Engineering a nanobody against a STAS domain-containing protein

The target is a STAS domain-containing protein from an Acidobacteriota bacterium.

Target sequence: MGQQPPVLVKNFPDCRNQGACRAFLREMEAFLFQSYRPQIIFDLSHVDHMNAAGIDLLLKCIVQIANRDGYLKLASPSAQAALVLELTQLTGVVEIFDAVEGAMESFGVYHLAESHRPEPLPQNP

Starting nanobody sequence: QVQLVESGGGLVQPGGSLRLSCAASGIIGSFNVMGWYRQAPGKQRELVARSLTAPLTIYADSVKGRFTISRDNDKSTVYLQMNSLKPEDTAVYYCNIEDIYIDEYRIDESWGQGTQVTVSS

Every structure and binding effect described here is predicted by computation, not measured.

The first design makes two edits to the nanobody, P55L and Y105H (numbering is sequential along each chain). P55 in CDR2 grazes target V63, while Y105 in CDR3 hydrogen-bonds to target Q80 and rests on L83 and V84. Predicted binding is greatly reduced. No reliable arrangement of the complex emerges to show which edit is responsible, and the starting nanobody remains the parent sequence.

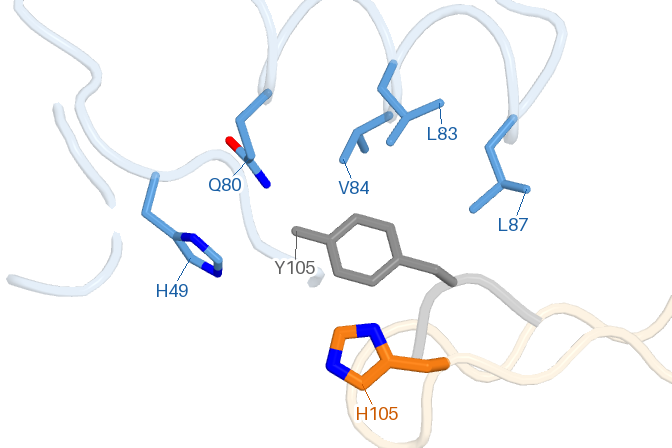
Y105H is overlaid on the parent pose near target Q80, L83 and V84, with the old side chain gray, the new one orange and target residues blue. Dashes in these pictures mark polar contacts in a single prediction; the text goes by what most predictions agree on, which may be fewer bonds.

The next design pairs L56F with I100L. L56 lies against target I62, and I100 against target L87 and T88. This is expected to be a much weaker binder, and its placement is uncertain. Both edits preserve hydrophobic character, so side-chain shape probably matters at one or both sites.

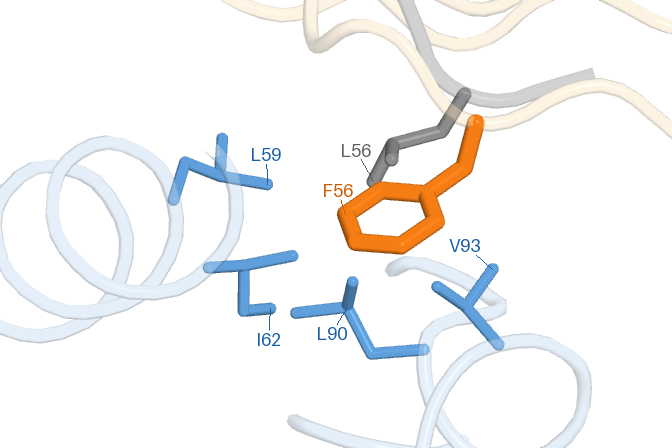
L56F is overlaid on the parent pose beside target L59, I62 and V93.

F31I and Y105T replace two aromatic residues: F31 in CDR1, which covers target I55, L59 and T88, and Y105, which meets target Q80, L83 and V84. The pair is predicted to destabilize the complex severely. The model finds no dependable fit, perhaps because the shorter, branched side chains cannot reach the same helical surfaces.

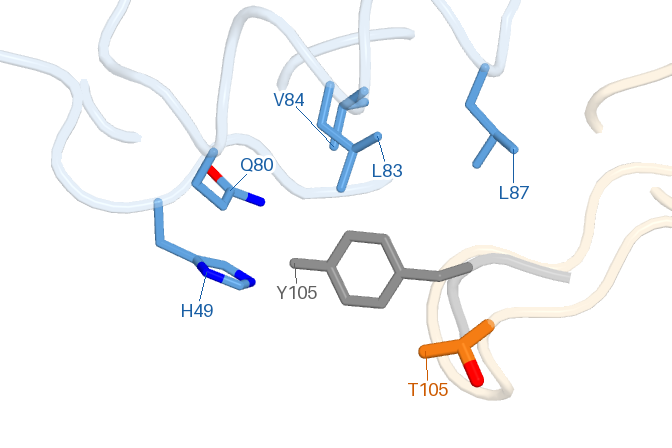
Y105T is overlaid on the parent pose near target Q80, L83 and V84.

S30N and T53I alter two residues that have no consistent contact with the target. Predicted binding is improved, and both edits enter the parent sequence. N30 still makes no steady contact, but I53 now meets target L59 and T88. F31 trades target T88 for A52 and D56, while L56 loses target I62. New nonpolar contact at position 53 is a plausible cause, though neither edit is tested alone.

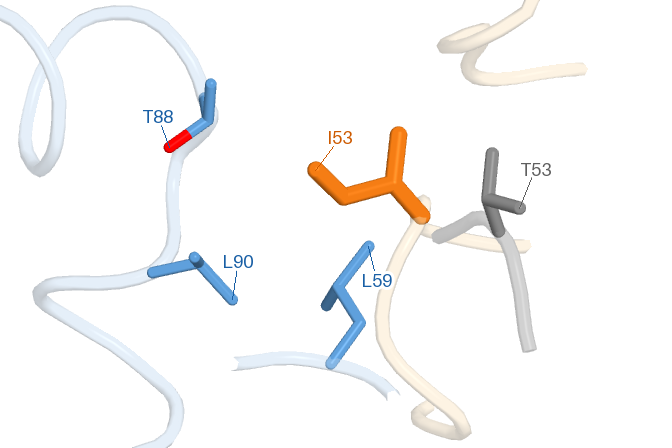
T53I is shown with target L59, T88 and L90.

Another design combines F31D, I102W, D103Y and I107L. F31 touches target A52, I55, D56 and L59, and I102 sits among target A52, I55, V84 and T88. D103 hydrogen-bonds to the backbone of target A52, and I107 leans on target L87. The result is a far poorer predicted binder with no trustworthy pose. A charge at 31 and a bulky ring at 102 could each disrupt this largely nonpolar patch.

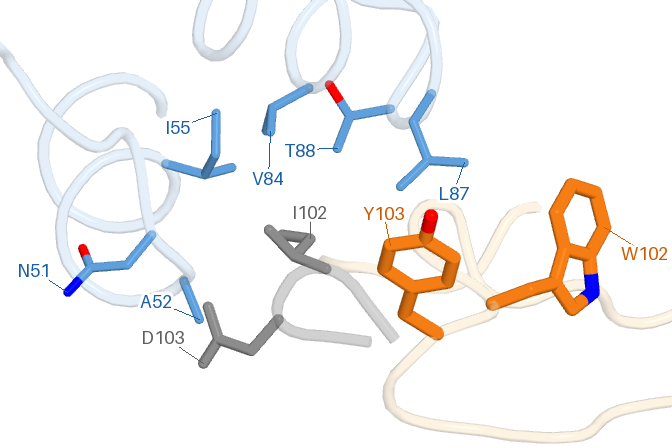
I102W and D103Y are overlaid on the parent pose near target N51, A52, I55 and V84.

V33I, L52I, P55A and D103E come next. V33 and L52 only brush target Q89, P55 rests on target V63, and D103 bonds to the backbone of target A52. The design is predicted to bind more tightly and becomes the parent sequence. I33 presses against target Q89, I52 makes only light contacts, and A55 keeps target V63. E103 hydrogen-bonds to target H49 and lies against N51, while F31 regains target T88 and L56 regains target I62. Extra reach at 33 and 103 may help, but the four contributions cannot be separated.

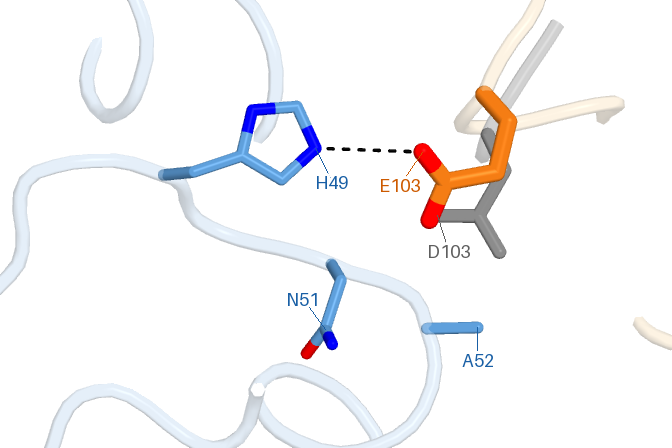
D103E is shown with target H49, N51 and A52.

I53T and E98L change a residue lying on target L59 and one hydrogen-bonded to target Q89, respectively. Predicted binding is essentially unchanged, and the parent sequence is retained. T53 still meets target L59, and L98 touches target Q89 without the bond. Unless the edits offset each other, neither the isoleucine nor that hydrogen bond seems essential in this background.

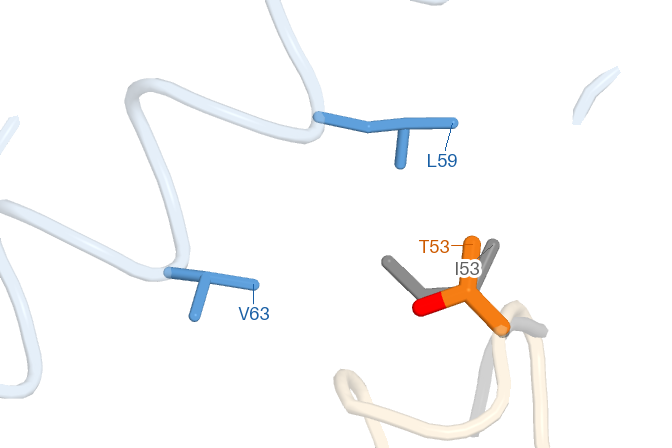
I53T is shown with target L59 and V63.

The following design carries L56R and E98M. L56 contacts target I62 and V93, and E98 bonds to target Q89. It is predicted to bind far more weakly. R56 keeps target V93 but loses I62, and M98 lies against target Q89. Since the previous design tolerates a nonpolar residue at 98, the likelier problem is arginine's charge on a hydrophobic surface.

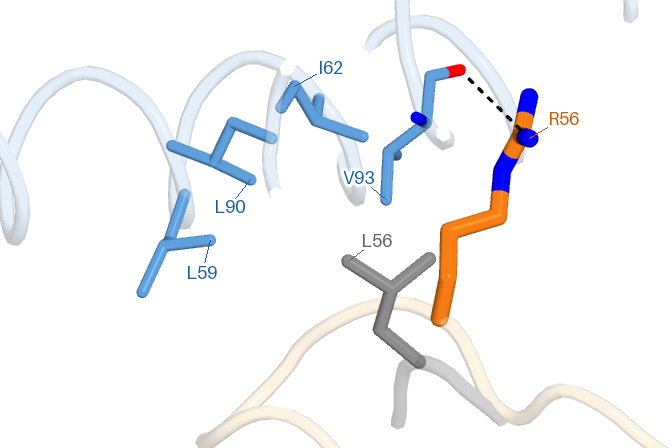
L56R is shown with target L59, I62, L90 and V93.

E98N, I102F, E103S and Y105W all fall in CDR3. E98, E103 and Y105 hydrogen-bond to target Q89, H49 and Q80, respectively, and I102 nestles among target N51, A52, I55, V84 and T88. Predicted binding is sharply reduced, and the nanobody cannot be placed reliably. An aromatic ring at 102 may crowd the target helices, although lost polar contacts could also contribute.

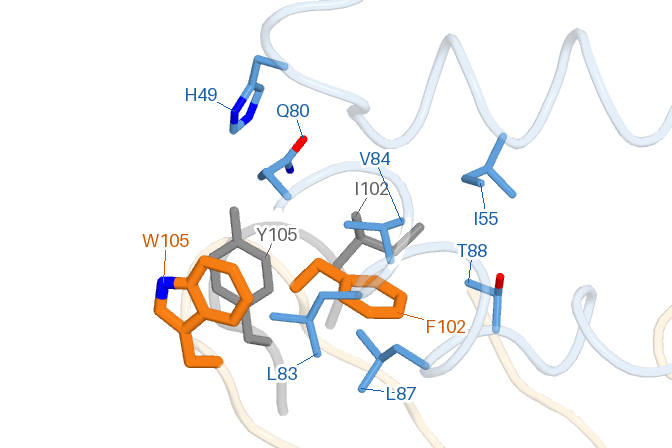
I102F and Y105W are overlaid on the parent pose near target I55, Q80, V84 and T88.

E98V, I100V, Y105G and I107A each shrink a CDR3 residue. E98 bonds to target Q89, I100 touches target L87 and T88, Y105 covers target Q80, L83 and V84, and I107 meets target L87. This design is expected to be a stronger binder, and all four edits pass into the parent sequence. V100 keeps both partners, while V98, G105 and A107 merely skim the target and E103 loses its bond to target H49. Elsewhere, F31 gains target I55, I33 gains target T88 and I52 gains target Q89. A less bulky CDR3 may let the other loops settle closer, outweighing the lost hydrogen bonds.

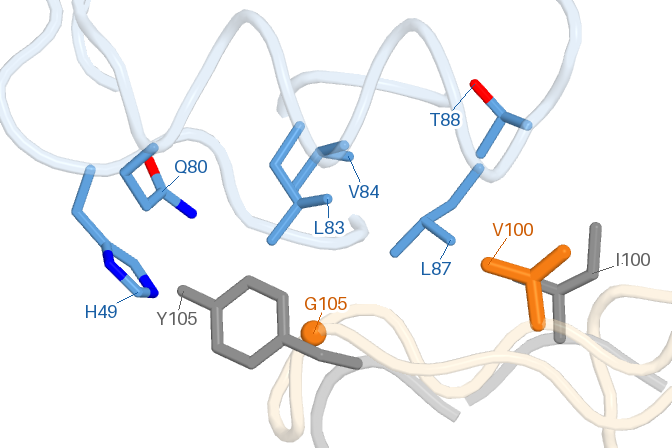
Y105G and I100V are shown with target Q80, L83, V84, L87 and T88.

R50P, I52V, V100F and G105N are then tried together. R50 hydrogen-bonds to target Q89, I52 contacts target Q89 and L90, V100 rests on target L87 and T88, and G105 grazes target L83 and L87. The edits are predicted to destabilize the complex greatly. The nanobody adopts a different pose, with F100 on target V93 and N105 at target G70 and Y71. Proline cannot make arginine's hydrogen bond, and phenylalanine may not fit the valine site, so either could prompt the move.

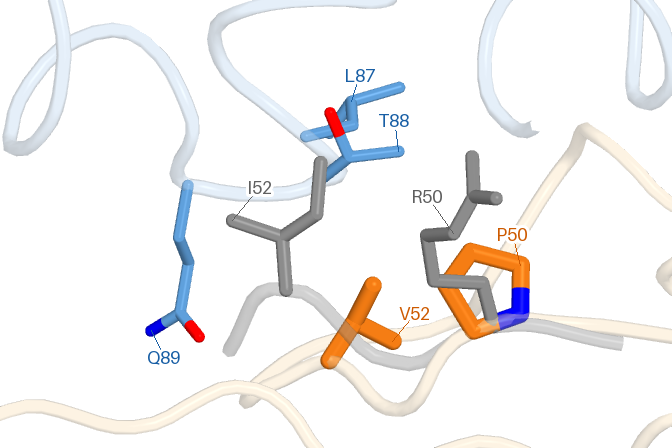
I52V and R50P are shown near target L87, T88 and Q89, with the parent overlaid on the new pose.

The next edits are I33L, R50Y, L56W and V100N. I33 touches target T88 and Q89, R50 bonds to target Q89, L56 meets target I62 and V93, and V100 meets target L87 and T88. This is a much poorer predicted binder. In an altered pose, W56 occupies target I55, L59 and T88, the patch F31 covers in the parent sequence. L33 and Y50 move to target V63, and N100 has no lasting contact. The larger rings may be incompatible with the original fit.

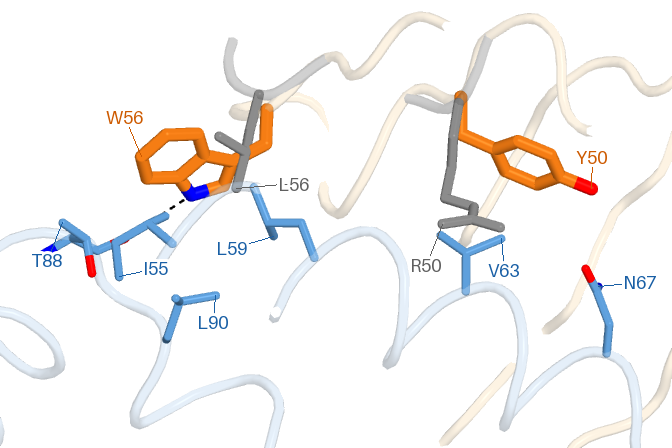
L56W and R50Y are shown near target I55, L59, V63 and T88, with the parent overlaid on the new pose.

F31E and I52V replace the ring on target I55, L59 and T88 and the isoleucine on target Q89 and L90. Predicted binding is reduced. E31 lies against target A52 instead, and V52 makes only glancing contacts. Glutamate probably suits the hydrophobic patch poorly, and valine may be too short to maintain the packing at 52.

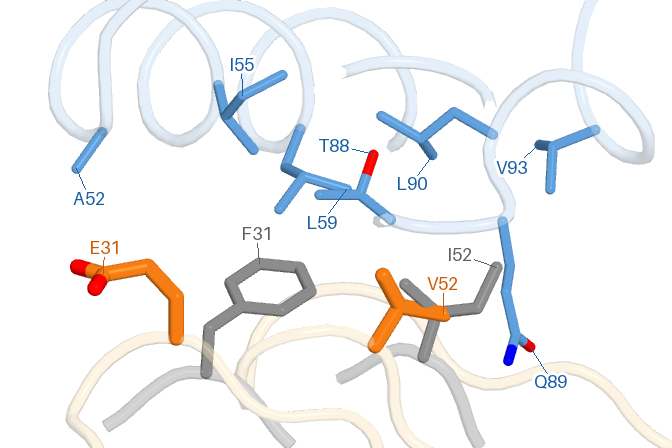
I52V and F31E are shown with target A52, I55, L59, Q89 and L90.

Another design introduces R50K, I102V, R106K and A107P. R50 bonds to target Q89, I102 spans target N51, A52, I55, V84 and T88, and R106 and A107 brush target L87. It is expected to be a far weaker binder, and no convincing complex forms in the model. Even conservative edits may sacrifice needed reach at 50 or 102, or proline may distort CDR3.

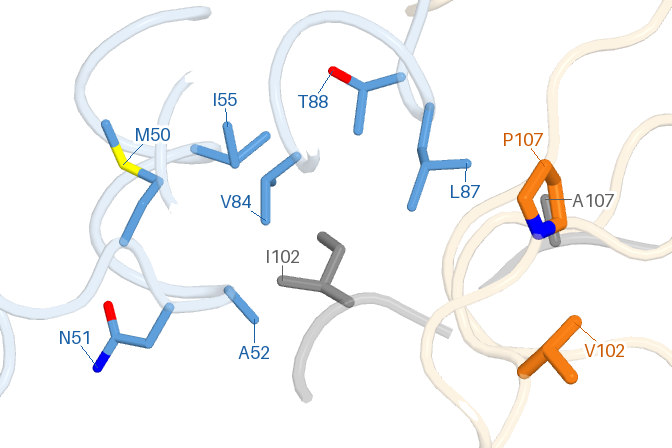
I102V and A107P are overlaid on the parent pose near target A52, I55, V84 and L87.

L56I, I58K, G105P and A107S follow. L56 and I58 share target V93, with L56 also on target I62, while G105 and A107 lightly touch the target around L87. The design is predicted to bind much more weakly. Its pose is unresolved, leaving altered branching at 56, charge at 58 and a constrained backbone at 105 as possible causes.

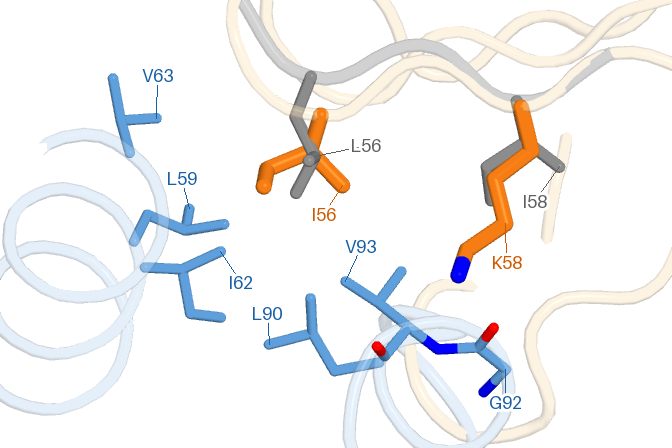
L56I and I58K are overlaid on the parent pose near target I62, G92 and V93.

F31Y, I52L, V98L and R106D involve all three binding loops. F31 covers target I55, L59 and T88, I52 meets target Q89 and L90, and V98 and R106 graze target Q89 and L87, respectively. The result is a poorer predicted binder. Y31 shifts to target A52 and D56, hydrogen-bonding to the latter. L52 loses target L90, and L98 rests on target Q89. The new bond apparently fails to repay the lost hydrophobic contacts, which include A55 on target V63 and L56 on target V93.

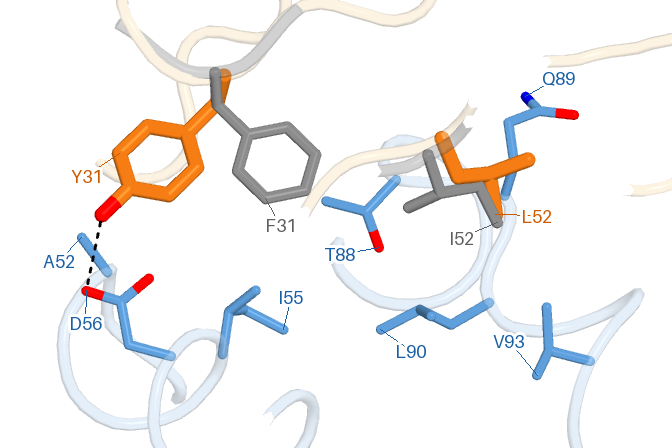
I52L and F31Y are shown with target A52, I55, D56, Q89 and L90.

I33T and A55L change the residue on target T88 and Q89 and the residue on target V63, respectively. The pair is predicted to destabilize the complex. T33 hydrogen-bonds to target Q89 but loses T88, binder L55 moves to target L59, and I52 leaves target Q89 and L90 for L59. Here too, an added hydrogen bond seems not to compensate for rearranged packing.

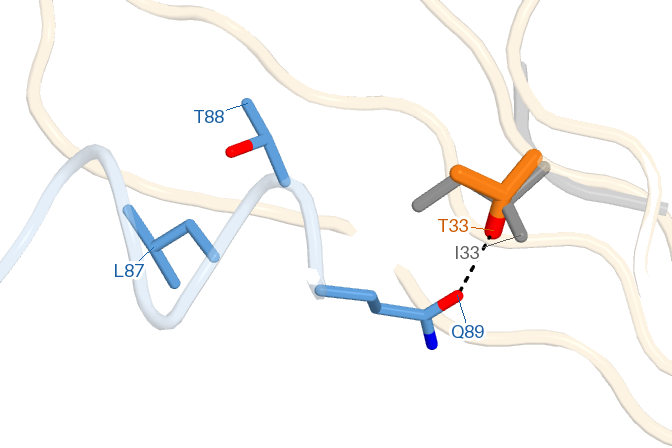
I33T is shown with target L87, T88 and Q89.

L56I, I102T, G105A and A107T make up the next design. L56 contacts target I62 and V93, I102 contacts target N51, A52, I55, V84 and T88, and G105 and A107 skim the target near L87. Predicted binding is greatly reduced, with no reliable pose to explain it. A hydroxyl in the mostly nonpolar site at 102 is one suspect, and L56I, shared with an earlier weakened design, is another.

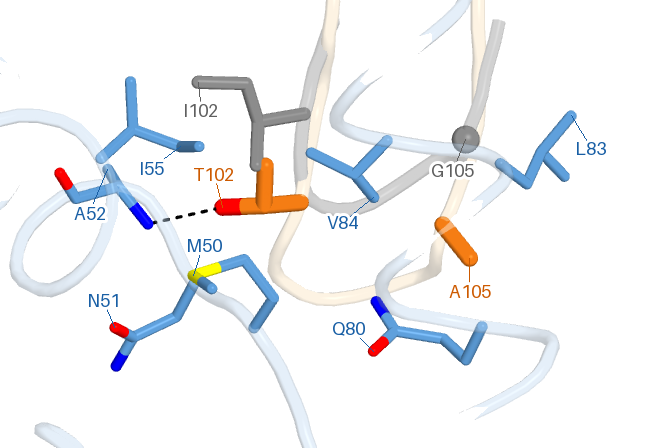
I102T and G105A are overlaid on the parent pose near target A52, I55, L83 and V84.

The best design overall is the tenth, which carries S30N, V33I, L52I, T53I, P55A, E98V, I100V, D103E, Y105G and I107A. It is predicted to bind far more tightly than the starting nanobody, and its interface is modelled with confidence.

Final sequence: QVQLVESGGGLVQPGGSLRLSCAASGIIGNFNIMGWYRQAPGKQRELVARSIIAALTIYADSVKGRFTISRDNDKSTVYLQMNSLKPEDTAVYYCNIVDVYIEEGRADESWGQGTQVTVSS

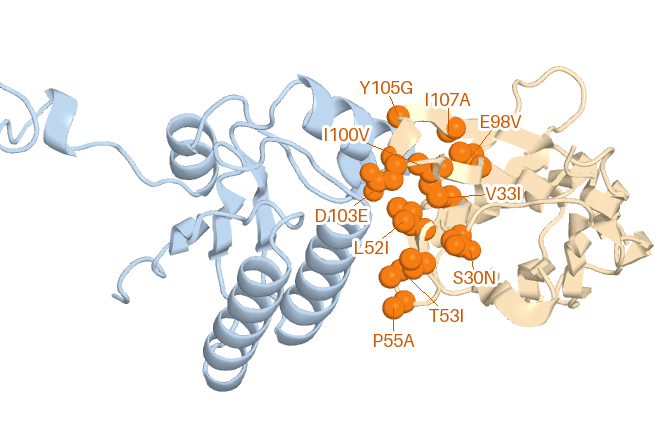
The final complex is shown with the target pale blue, the nanobody pale orange and the side chains that differ from the start as orange spheres.

For this target, the predictions favor closely fitted hydrophobic side chains. In CDR1, that means phenylalanine at 31 on target I55, L59 and T88, and isoleucine at 33 on target T88 and Q89. In CDR2, the aliphatic residues I52, I53, A55, L56 and I58 together cover target L59, I62, V63, L90 and V93. In CDR3, V100 rests on target L87 and T88, and I102 bridges the helices bearing target I55 and V84. Two polar residues complete the interface, with R50 hydrogen-bonding to target Q89 and E103 to the backbone of target A52.

The predictions also favor small residues at binder positions 98, 105 and 107, taken together. They argue against charge at 31, 56 or 58, aromatic bulk at 56, 100 or 102, replacing R50 or I102, and trading hydrophobic packing for a hydrogen bond. Because every design changes several residues at once, each of these preferences is an inference from combined edits.